# A nanobody against nicotinamide-nucleotide adenylyltransferase

The target, nicotinamide-nucleotide adenylyltransferase: MATDMLTLSEYEFPTARLRRRIESSDRTPLVLIACGSFSPITFLHLRMFEMAADYARFNTSFEVVGAYLSCVGDAYKKTGLVKAEHRINMCQLAIAQSSWISVDPWEALHSQYLETAKVLDHFSEEINGVLGGVETPVGKKQCRIALLAGADLIQTMSTPGVWAQSDIDYILRNFGAFIVERTGTDIDEALSTLLPWKDNIWVIQQLVQNDISSTKIRLFRRRDMSIRYLVPEPVVGYIEEHGLYDEDGAASANSTPSNGSTKGKGKA

The starting nanobody, numbered sequentially along its chain: QLQLVESGGGLVQAGGSMRLSCAASRNIETYEVGWHRQAPGKQRELVAKILIVLKYYADSVKGRFTISRDNTKNTVYLQMNSLKVEDTAVYYCAAYNFITGETYWGQGTQVTVSS

In silico complex, binder last:
């Protein structure tokens, strides 16, 4: 069995789940972009899209026309990060029943780390540049391209030395962010340092608290604990088939694409 | 139900090239789509498959065959180069749904490689 990755020359921007027309002349079309490692994707990541769409419908003049998952590439060296091909495959399996969320592999197809600002520029160029936005009763409108993230994003932006200030300004001024938050006091302090951009930050409270994280999923796997109902079922199957996130360091470094091979589970 | 229609098969000389197409009746971007082949007197074997970015090839076709997809046309392709007489088979498109466990098959297209 042999494996190969899609190349940038073969890449096409996914549009099958992007709405190309809205019926409102007053609403602004919105596309949500979640950038992350997704190692693995979890139900909380999927819930964040649903919460943001609900928030936008009831609390803003936006109309959601699509959403994208963008996985960081392998040049982003982070503990617990399996190869991008696996993370992308798991994301694709996770959104199989969604009508409006897509996976865009563009970021991960680059051999070098891409800054979030560059990834957002890519979505803006593809949706607003190449496609020309979305049809409305009064002609085509440009889509608002906005970041979707958890509260950790805003906390890292307010932490000295984590983000270049020019990147924070560029992202928040030109795109903005929908932020899902569990603790208002943490977000309030982070927002106090981001006041110039506060009108481009939409904070979403979770009505049903959800504390699932990829780090916890990886911990459960290492401890031979079930991850069923924490991640989509086909993602469970994928993780088991490829032996991902067990204690076997070979599984992390040598994740084989063999469909019939399962690495043994380790214990801490 | 998902329908798959193969096209592009036929007769080709050894060393030649041929492109097979598999057109789907609806969006297939979350299906794992593959090509299988069955030579006379042989069991059906996997030739290539793709989900999104990762492509799998049988060892017998690596470097000669390329699988690709065009999401705007709901179509998956098999580009076959440097064809050998041993590549003669009926080629089937298959799409696998990870949620239901179901596999949908096309009717197949004959590829005949003459020496």
């Amino acid at each position: 069995m042999a494996t190969d990755m899609l190349t940038l020359s073969e890449y096409e921007f996914p549009t099958a789940r992007l709405r190309r027309r809205i019926e409102s002349s007053d609403r602004t079309p919105l596309v949500l972009i979640a950038c992350g490692s997704f190692s693995p994707i979890t139900f909380l990541h999927l819930r964040m899209f649903e919460m943001a769409a609900d928030y936008a419908r009831f609390n803003t003049s936006f109309e959601v026309v699509g959403a994208y998952l963008s996985c960081v590439g392998d040049a982003y060296k982070k503990t617990g990060l399996v190869k991008a091909e696996h993370r992308i495959n798991m994301c694709q399996l996770a959104i199989a029943q969604s009508s409006w969320i897509s996976v865009d592999p563009w970021e991960a197809l680059h051999s070098q780390y891409l800054e979030t600002a560059k990834v957002l520029d890519h979505f803006s160029e593809e949706i607003n540049g190449v496609l020309g936005g979305v049809e409305t009763p009064v002609g085509k409108k440009q889509c608002r391209i906005a970041l979707l993230a958890g509260a950790d994003l805003i906390q890292t932006m307010s932490t000295p030395g984590v983000w270049a200030q020019s990147d924070i300004d560029y992202i928040l001024r030109n795109f903005g962010a929908f932020i899902v938050e569990r603790t208002g006091t943490d977000i309030d302090e982070a927002l106090s340092t981001l006041l110039p951009w506060k009108d481009n930050i939409w904070v979403i409270q979770q009505l049903v608290q959800n504390d699932i994280s990829s780090t916890k999923i990886r911990l459960f796997r290492r401890r031979d604990m079930s991850i069923r109902y924490l991640v989509p079922e086909p993602v469970v199957g994928y993780i088991e088939e490829h032996g991902l996130y067990d204690e076997d360091g070979a599984a992390s470094a040598n994740s084989t694409p063999s469909n019939g091979s399962t690495k043994g589970k380790g214990k801490a | 139900q998902l329908q798959l229609v193969e096209s592009g098969g036929g007769l080709v000389q050894a060393g030649g090239s041929m492109r097979l197409s598999c057109a789907a009746s609806r969006n297939i971007e979350t299906y794992e789509v593959g090509w299988h082949r069955q030579a006379p007197g042989k069991q059906r074997e996997l030739v290539a498959k793709i989900l999104i970015v990762l492509k799998y090839y049988a060892d017998s076709v690596k470097g000669r065959f390329t699988i690709s997809r065009d999401n705007t046309k709901n179509t998956v392709y098999l580009q076959m180069n440097s064809l050998k007489v041993e590549d003669t088979a009926v080629y089937y498109c298959a799409a696998y749904n990870f949620i239901t466990g179901e596999t949908y098959w096309g009717q197949g297209t004959q590829v005949t490689v003459s020496s």

All structures and binding outcomes here are computed predictions, and none comes from an experiment.

## CDR2 and the target's N-terminal stretch

The first mutant has isoleucine in place of Leu51 and asparagine in place of Tyr56, both in the binder's CDR2, and its predicted binding is reduced. Neither it nor the starting design can be placed reliably on the target, so contacts cannot explain the result. The starting design remains the parent, the best design so far, on which the next mutant is built.

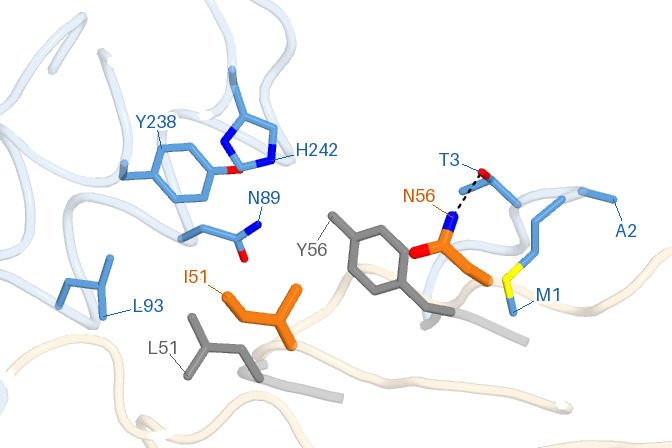
Isoleucine in place of Leu51 and asparagine in place of Tyr56, with old side chains gray, new ones orange, and target residues including Met1, Asn89 and Tyr238 blue. Only one of the repeated predictions is pictured each time, with dashes for its possible hydrogen bonds; the discussion ignores those that don't recur across predictions.

As far as predicted binding goes, phenylalanine in place of Ile52 is beneficial. The nanobody now takes up a well-defined position, with the new CDR2 ring lying against the target's helical residues Asn89 and Gln92. A broad, flat side chain may cover this surface better than a branched one. This mutant becomes the parent.

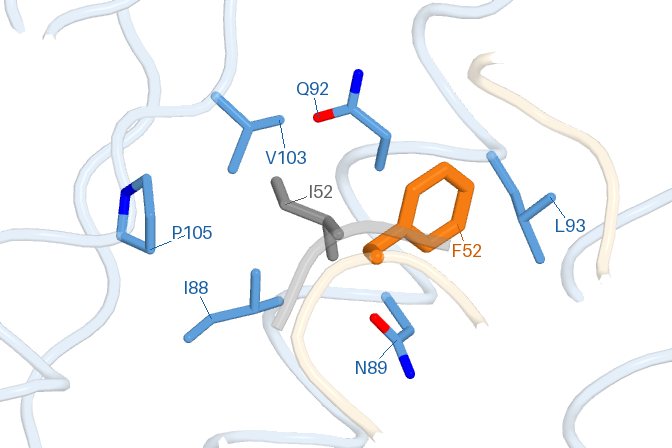
Phenylalanine in place of Ile52, with target residues including Ile88, Asn89 and Gln92.

Arginine in place of Lys55 gives a better predicted binder. The lysine makes a backbone-to-backbone hydrogen bond with target Asp4 and a salt bridge with target Glu10. Arginine keeps these, adding a salt bridge to Asp4 and a hydrogen bond to the backbone of target Met5. Its guanidinium group can engage several partners at once, which probably suits this acidic stretch. Nearby contacts shift too, with binder Leu51 reaching target Leu93 and binder Phe52 reaching target Pro105. Arg55 is carried forward.

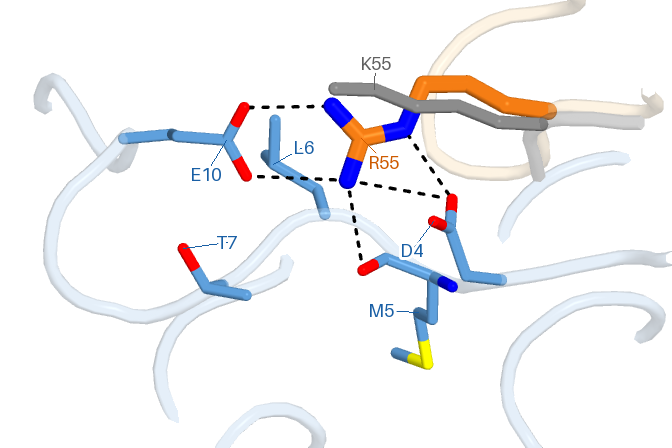
Arginine in place of Lys55, with target residues including Asp4, Met5 and Glu10.

## CDR1 and CDR3 against the helices

Predicted binding drops with serine in place of Glu29, in CDR1. The glutamate forms a salt bridge with target Arg17, and it both rests against and hydrogen bonds to target Gln92. Serine only grazes Gln92. It seems to lack the reach and the negative charge that this site rewards, and the parent keeps Glu29.

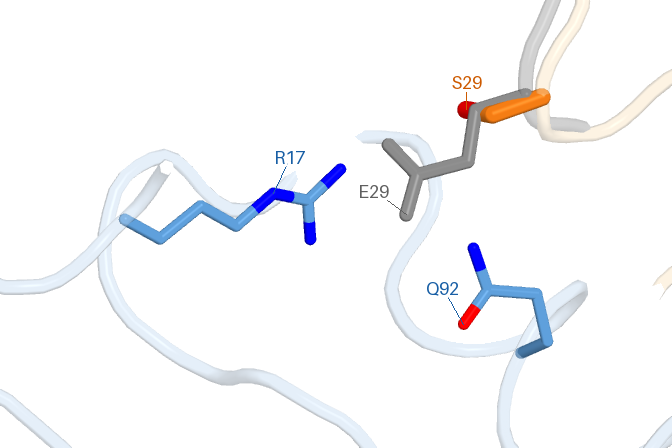
Serine in place of Glu29, with target Arg17 and Gln92.

In CDR3, valine in place of Phe98 is detrimental to modelled binding. The phenylalanine spans target Leu93, Pro234, Tyr238 and Glu241, whereas valine reaches only Leu93. Binder Phe52 gains some contact, but binder Glu29 loses its hold on target Gln92. The likely cost is that a small side chain cannot bridge the helices as the ring does, so Phe98 stays.

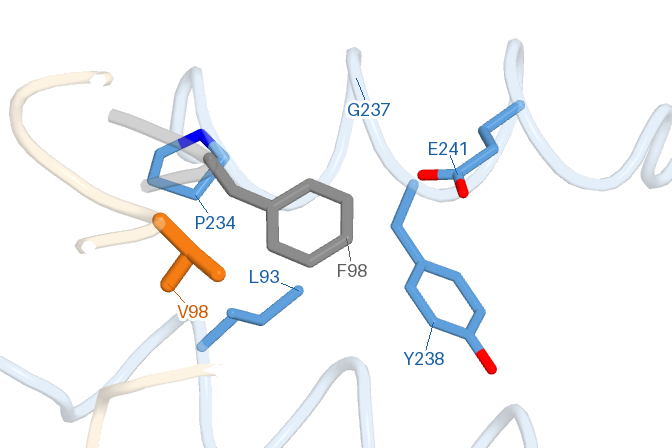
Valine in place of Phe98, with target residues including Leu93, Pro234, Tyr238 and Glu241.

## The middle of CDR2

Aspartate in place of Val53 makes a far worse predicted binder. The valine nestles among target Met5, Leu6, Glu85, Ile88 and Pro105, while its backbone hydrogen bonds to the Leu6 backbone and to target Asn89. With aspartate, no dependable binding arrangement emerges. Burying a carboxylate in a largely nonpolar pocket, beside a glutamate, is probably too costly. The parent is unchanged.

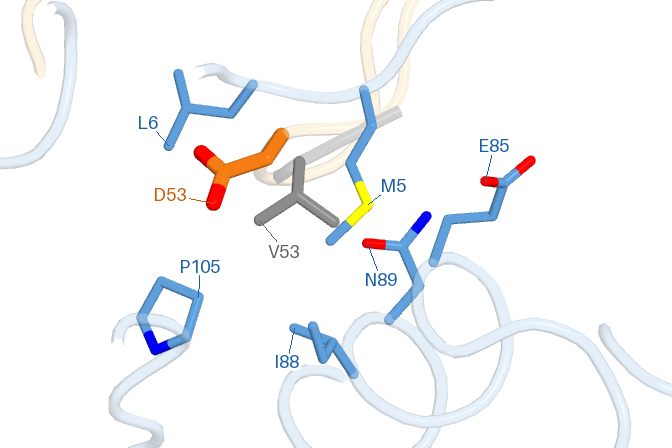
Aspartate in place of Val53, laid onto the parent's pose, with target residues including Leu6, Glu85, Ile88 and Pro105.

Computed binding is greatly reduced with asparagine in place of Arg55. The arginine forms salt bridges with target Asp4 and Glu10 and hydrogen bonds to the backbones of target Asp4 and Met5, whereas the mutant's position on the target is uncertain. Since both lysine and arginine support a defined complex, a long, positively charged side chain appears to matter here. Arg55 is retained.

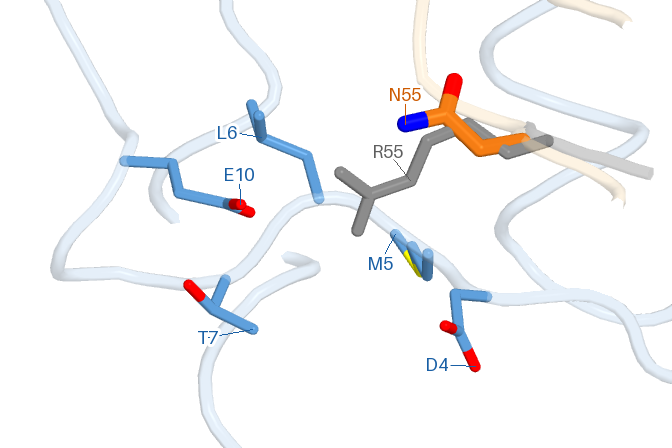
Asparagine in place of Arg55, with target residues including Asp4, Met5 and Glu10.

Glycine in place of Val53, together with arginine in place of Tyr56, is strongly detrimental to predicted binding. In the parent, the valine fills its pocket, and the tyrosine touches target Met1 and Thr3 and hydrogen bonds to target His242. The mutant has no trustworthy placement. Glycine would empty the pocket and loosen the loop, and arginine would trade a ring for a charge, but their effects cannot be separated. Neither mutation is kept.

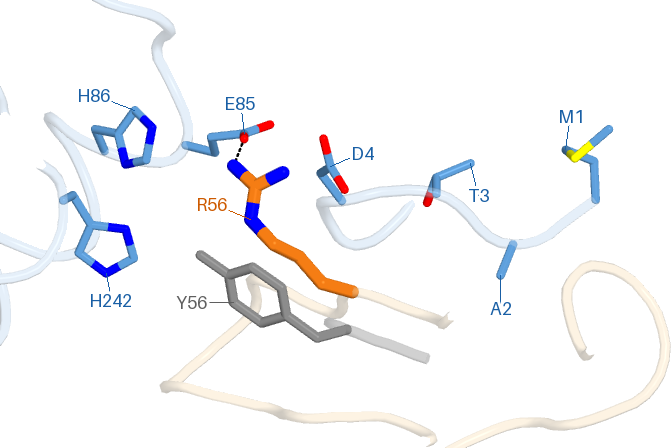
Arginine in place of Tyr56, with target residues including Met1, Thr3 and His242.

Serine in place of Leu54 yields a far better predicted binder. Leucine simply leans on target Glu85. Serine keeps that contact and adds hydrogen bonds to Glu85 and to target Asn89. A small hydroxyl group plausibly satisfies polar side chains that leucine could only screen from water. Elsewhere, binder Ile99 gains contact with target Glu233, while binder Glu29 and Leu51 give up some contacts, including the Leu51 backbone's hydrogen bond to Asn89. This mutant is the new parent.

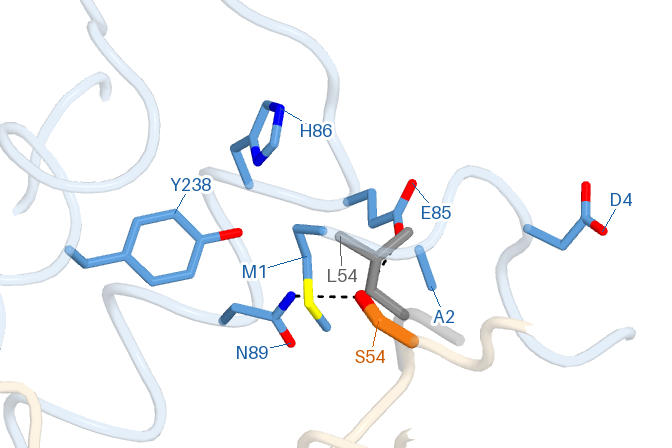
Serine in place of Leu54, with target residues including Glu85, His86 and Asn89.

## The contact surfaces of CDR2 and CDR3

Predicted binding improves with isoleucine in place of Val53 and serine in place of Ile99. Ile53 preserves the valine's contacts with target Met5, Leu6, Ile88 and Pro105 and its backbone hydrogen bond to Leu6. It also reaches target Glu85, which valine does not in this parent. In CDR3, Ser99 still meets target Glu233 but loses the isoleucine's contact with target Pro234. A fuller pocket may help, as may a polar residue beside Glu233, but neither mutation can be credited alone. Both pass into the parent.

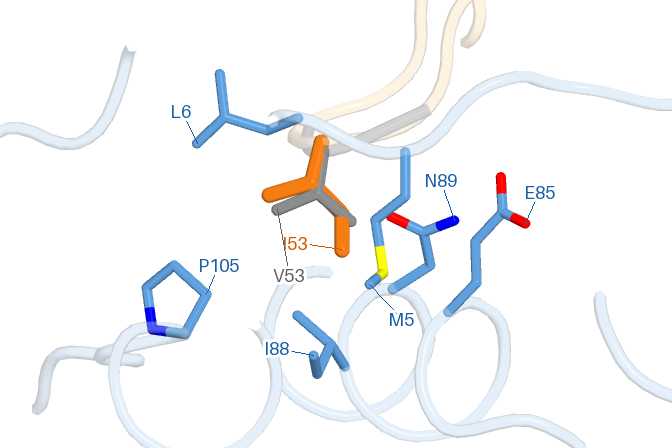
Isoleucine in place of Val53, with target residues including Met5, Leu6, Glu85 and Ile88.

Tryptophan in place of Ile53, with methionine in place of Phe98, gives a worse predicted binder. Tryptophan still touches target Leu6, Ile88 and Pro105, but loses target Met5 and Glu85 and the backbone hydrogen bond to Leu6, which suggests that it is too bulky. Methionine holds target Leu93, Pro234 and Tyr238 but, unlike the ring, misses Gly237 and Glu241. Binder Phe52 also slips off target Ile88 and Val103. Either mutation could be responsible, and both are dropped.

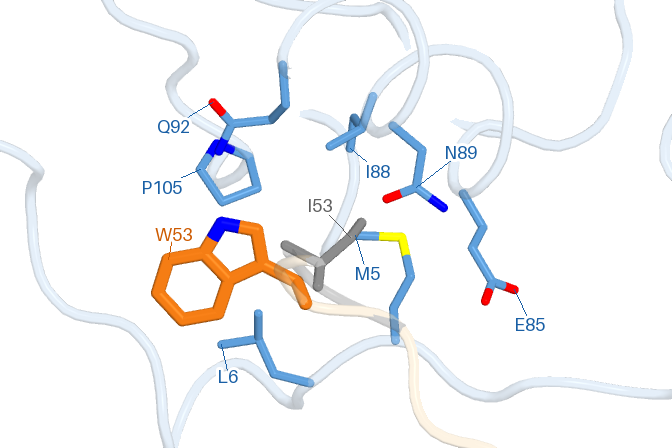
Tryptophan in place of Ile53, with target residues including Met5, Leu6, Ile88 and Pro105.

Modelled binding falls sharply with leucine in place of Phe52. Both side chains touch target Ile88, Gln92 and Val103, and the mutant even gains contacts elsewhere, so the contacts do not explain the loss. Taken with the earlier advantage over isoleucine, the result suggests that the aromatic ring offers something beyond nonpolar character. Phe52 stays.

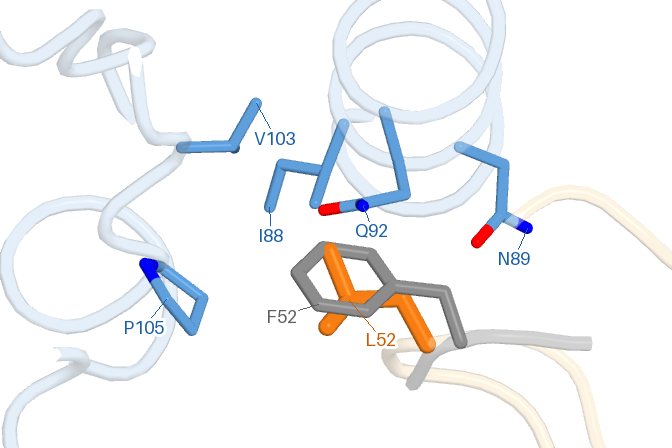
Leucine in place of Phe52, with target residues including Ile88, Gln92 and Val103.

For predicted binding, glutamine in place of Phe98 is highly detrimental. Glutamine keeps contact with target Leu93, Pro234 and Tyr238, loses target Gly237, and hydrogen bonds to target Glu241 where the ring lay against it. Meanwhile binder Tyr96 loses its own hydrogen bond to Glu241, and binder Glu32 ends up near that like charge. The new bond apparently cannot make up for the missing ring and a less favorable setting for Glu241. The parent keeps Phe98.

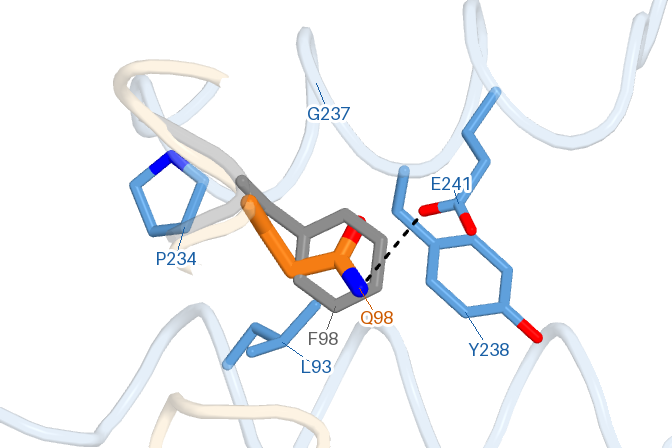
Glutamine in place of Phe98, with target residues including Leu93, Gly237, Tyr238 and Glu241.

Methionine in place of Tyr56, with asparagine in place of Ser99, makes a worse predicted binder. Methionine keeps the tyrosine's contact with target Met1 and adds target Thr3, while asparagine keeps the serine's contact with target Glu233 and adds target Pro234. Binder Arg55 also gains a salt bridge with target Asp4, and binder Tyr57 a backbone hydrogen bond with target Ala2. These gains leave the outcome unexplained, a reminder that added contacts need not be an improvement. Neither mutation is carried forward.

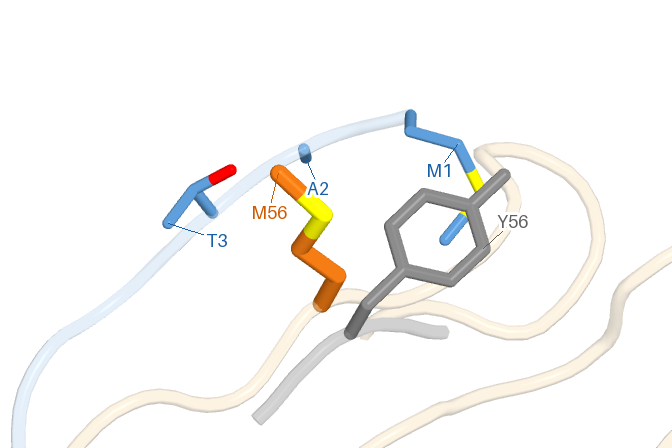
Methionine in place of Tyr56, with target Met1, Ala2 and Thr3.

Computed binding is much reduced with arginine in place of Phe52 and glycine in place of Ser99. Like the ring, arginine lies against target Ile88 and Gln92. It also touches target Pro105 and hydrogen bonds to Gln92 and the backbone of target Val103. Where serine rests on target Glu233, glycine only brushes that residue and its neighbor Pro234. Binder Tyr96 loses its bond to target Glu241, and binder Phe98 its contact with target Gly237. A charge on a partly nonpolar surface and a looser CDR3 are both plausible causes. The parent stands.

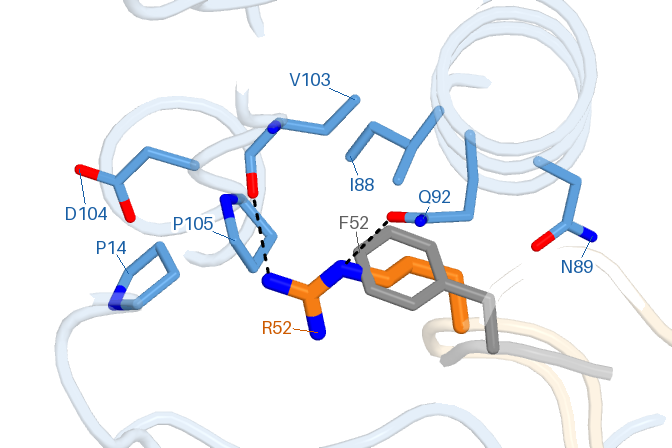
Arginine in place of Phe52, with target residues including Ile88, Gln92, Val103 and Pro105.

## The interface as a whole

The best design of the series differs from the start by Phe52, Ile53, Ser54, Arg55 and Ser99. It is predicted to bind far better, through a confidently modelled interface.

Its sequence: QLQLVESGGGLVQAGGSMRLSCAASRNIETYEVGWHRQAPGKQRELVAKILFISRYYADSVKGRFTISRDNTKNTVYLQMNSLKVEDTAVYYCAAYNFSTGETYWGQGTQVTVSS

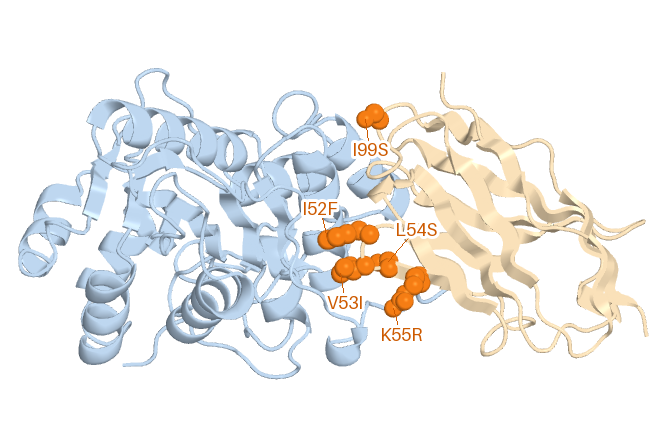
The whole final complex, with the target pale blue, the binder pale orange, and side chains that differ from the start as orange spheres.

The predictions favor a binder whose CDR2 matches the target's chemistry residue by residue. Position 52 does best with an aromatic ring against target Ile88, Gln92 and Val103. Position 53 suits a medium-sized, branched nonpolar side chain, valine or isoleucine, in the pocket lined by target Met5, Leu6, Ile88 and Pro105. Position 54 favors a small hydrogen-bonding residue facing target Glu85 and Asn89. Position 55 favors a long, positive side chain, preferably arginine, although the final model shows only its backbone hydrogen bond with target Asp4.

Outside CDR2, the predictions favor phenylalanine at binder position 98, spanning target Leu93 and the helical surface from Pro234 to Glu241, and glutamate at position 29, paired with target Arg17. Binder Tyr56 and Ser99 are reasonable to keep, though neither position is tested alone. The changes to avoid are replacing the ring at 52 or 98, putting an acid at 53, and exchanging the charged residues at 29 or 55 for short neutral ones. Glycine and tryptophan at 53 also look unfavorable, but that evidence comes only from paired mutations.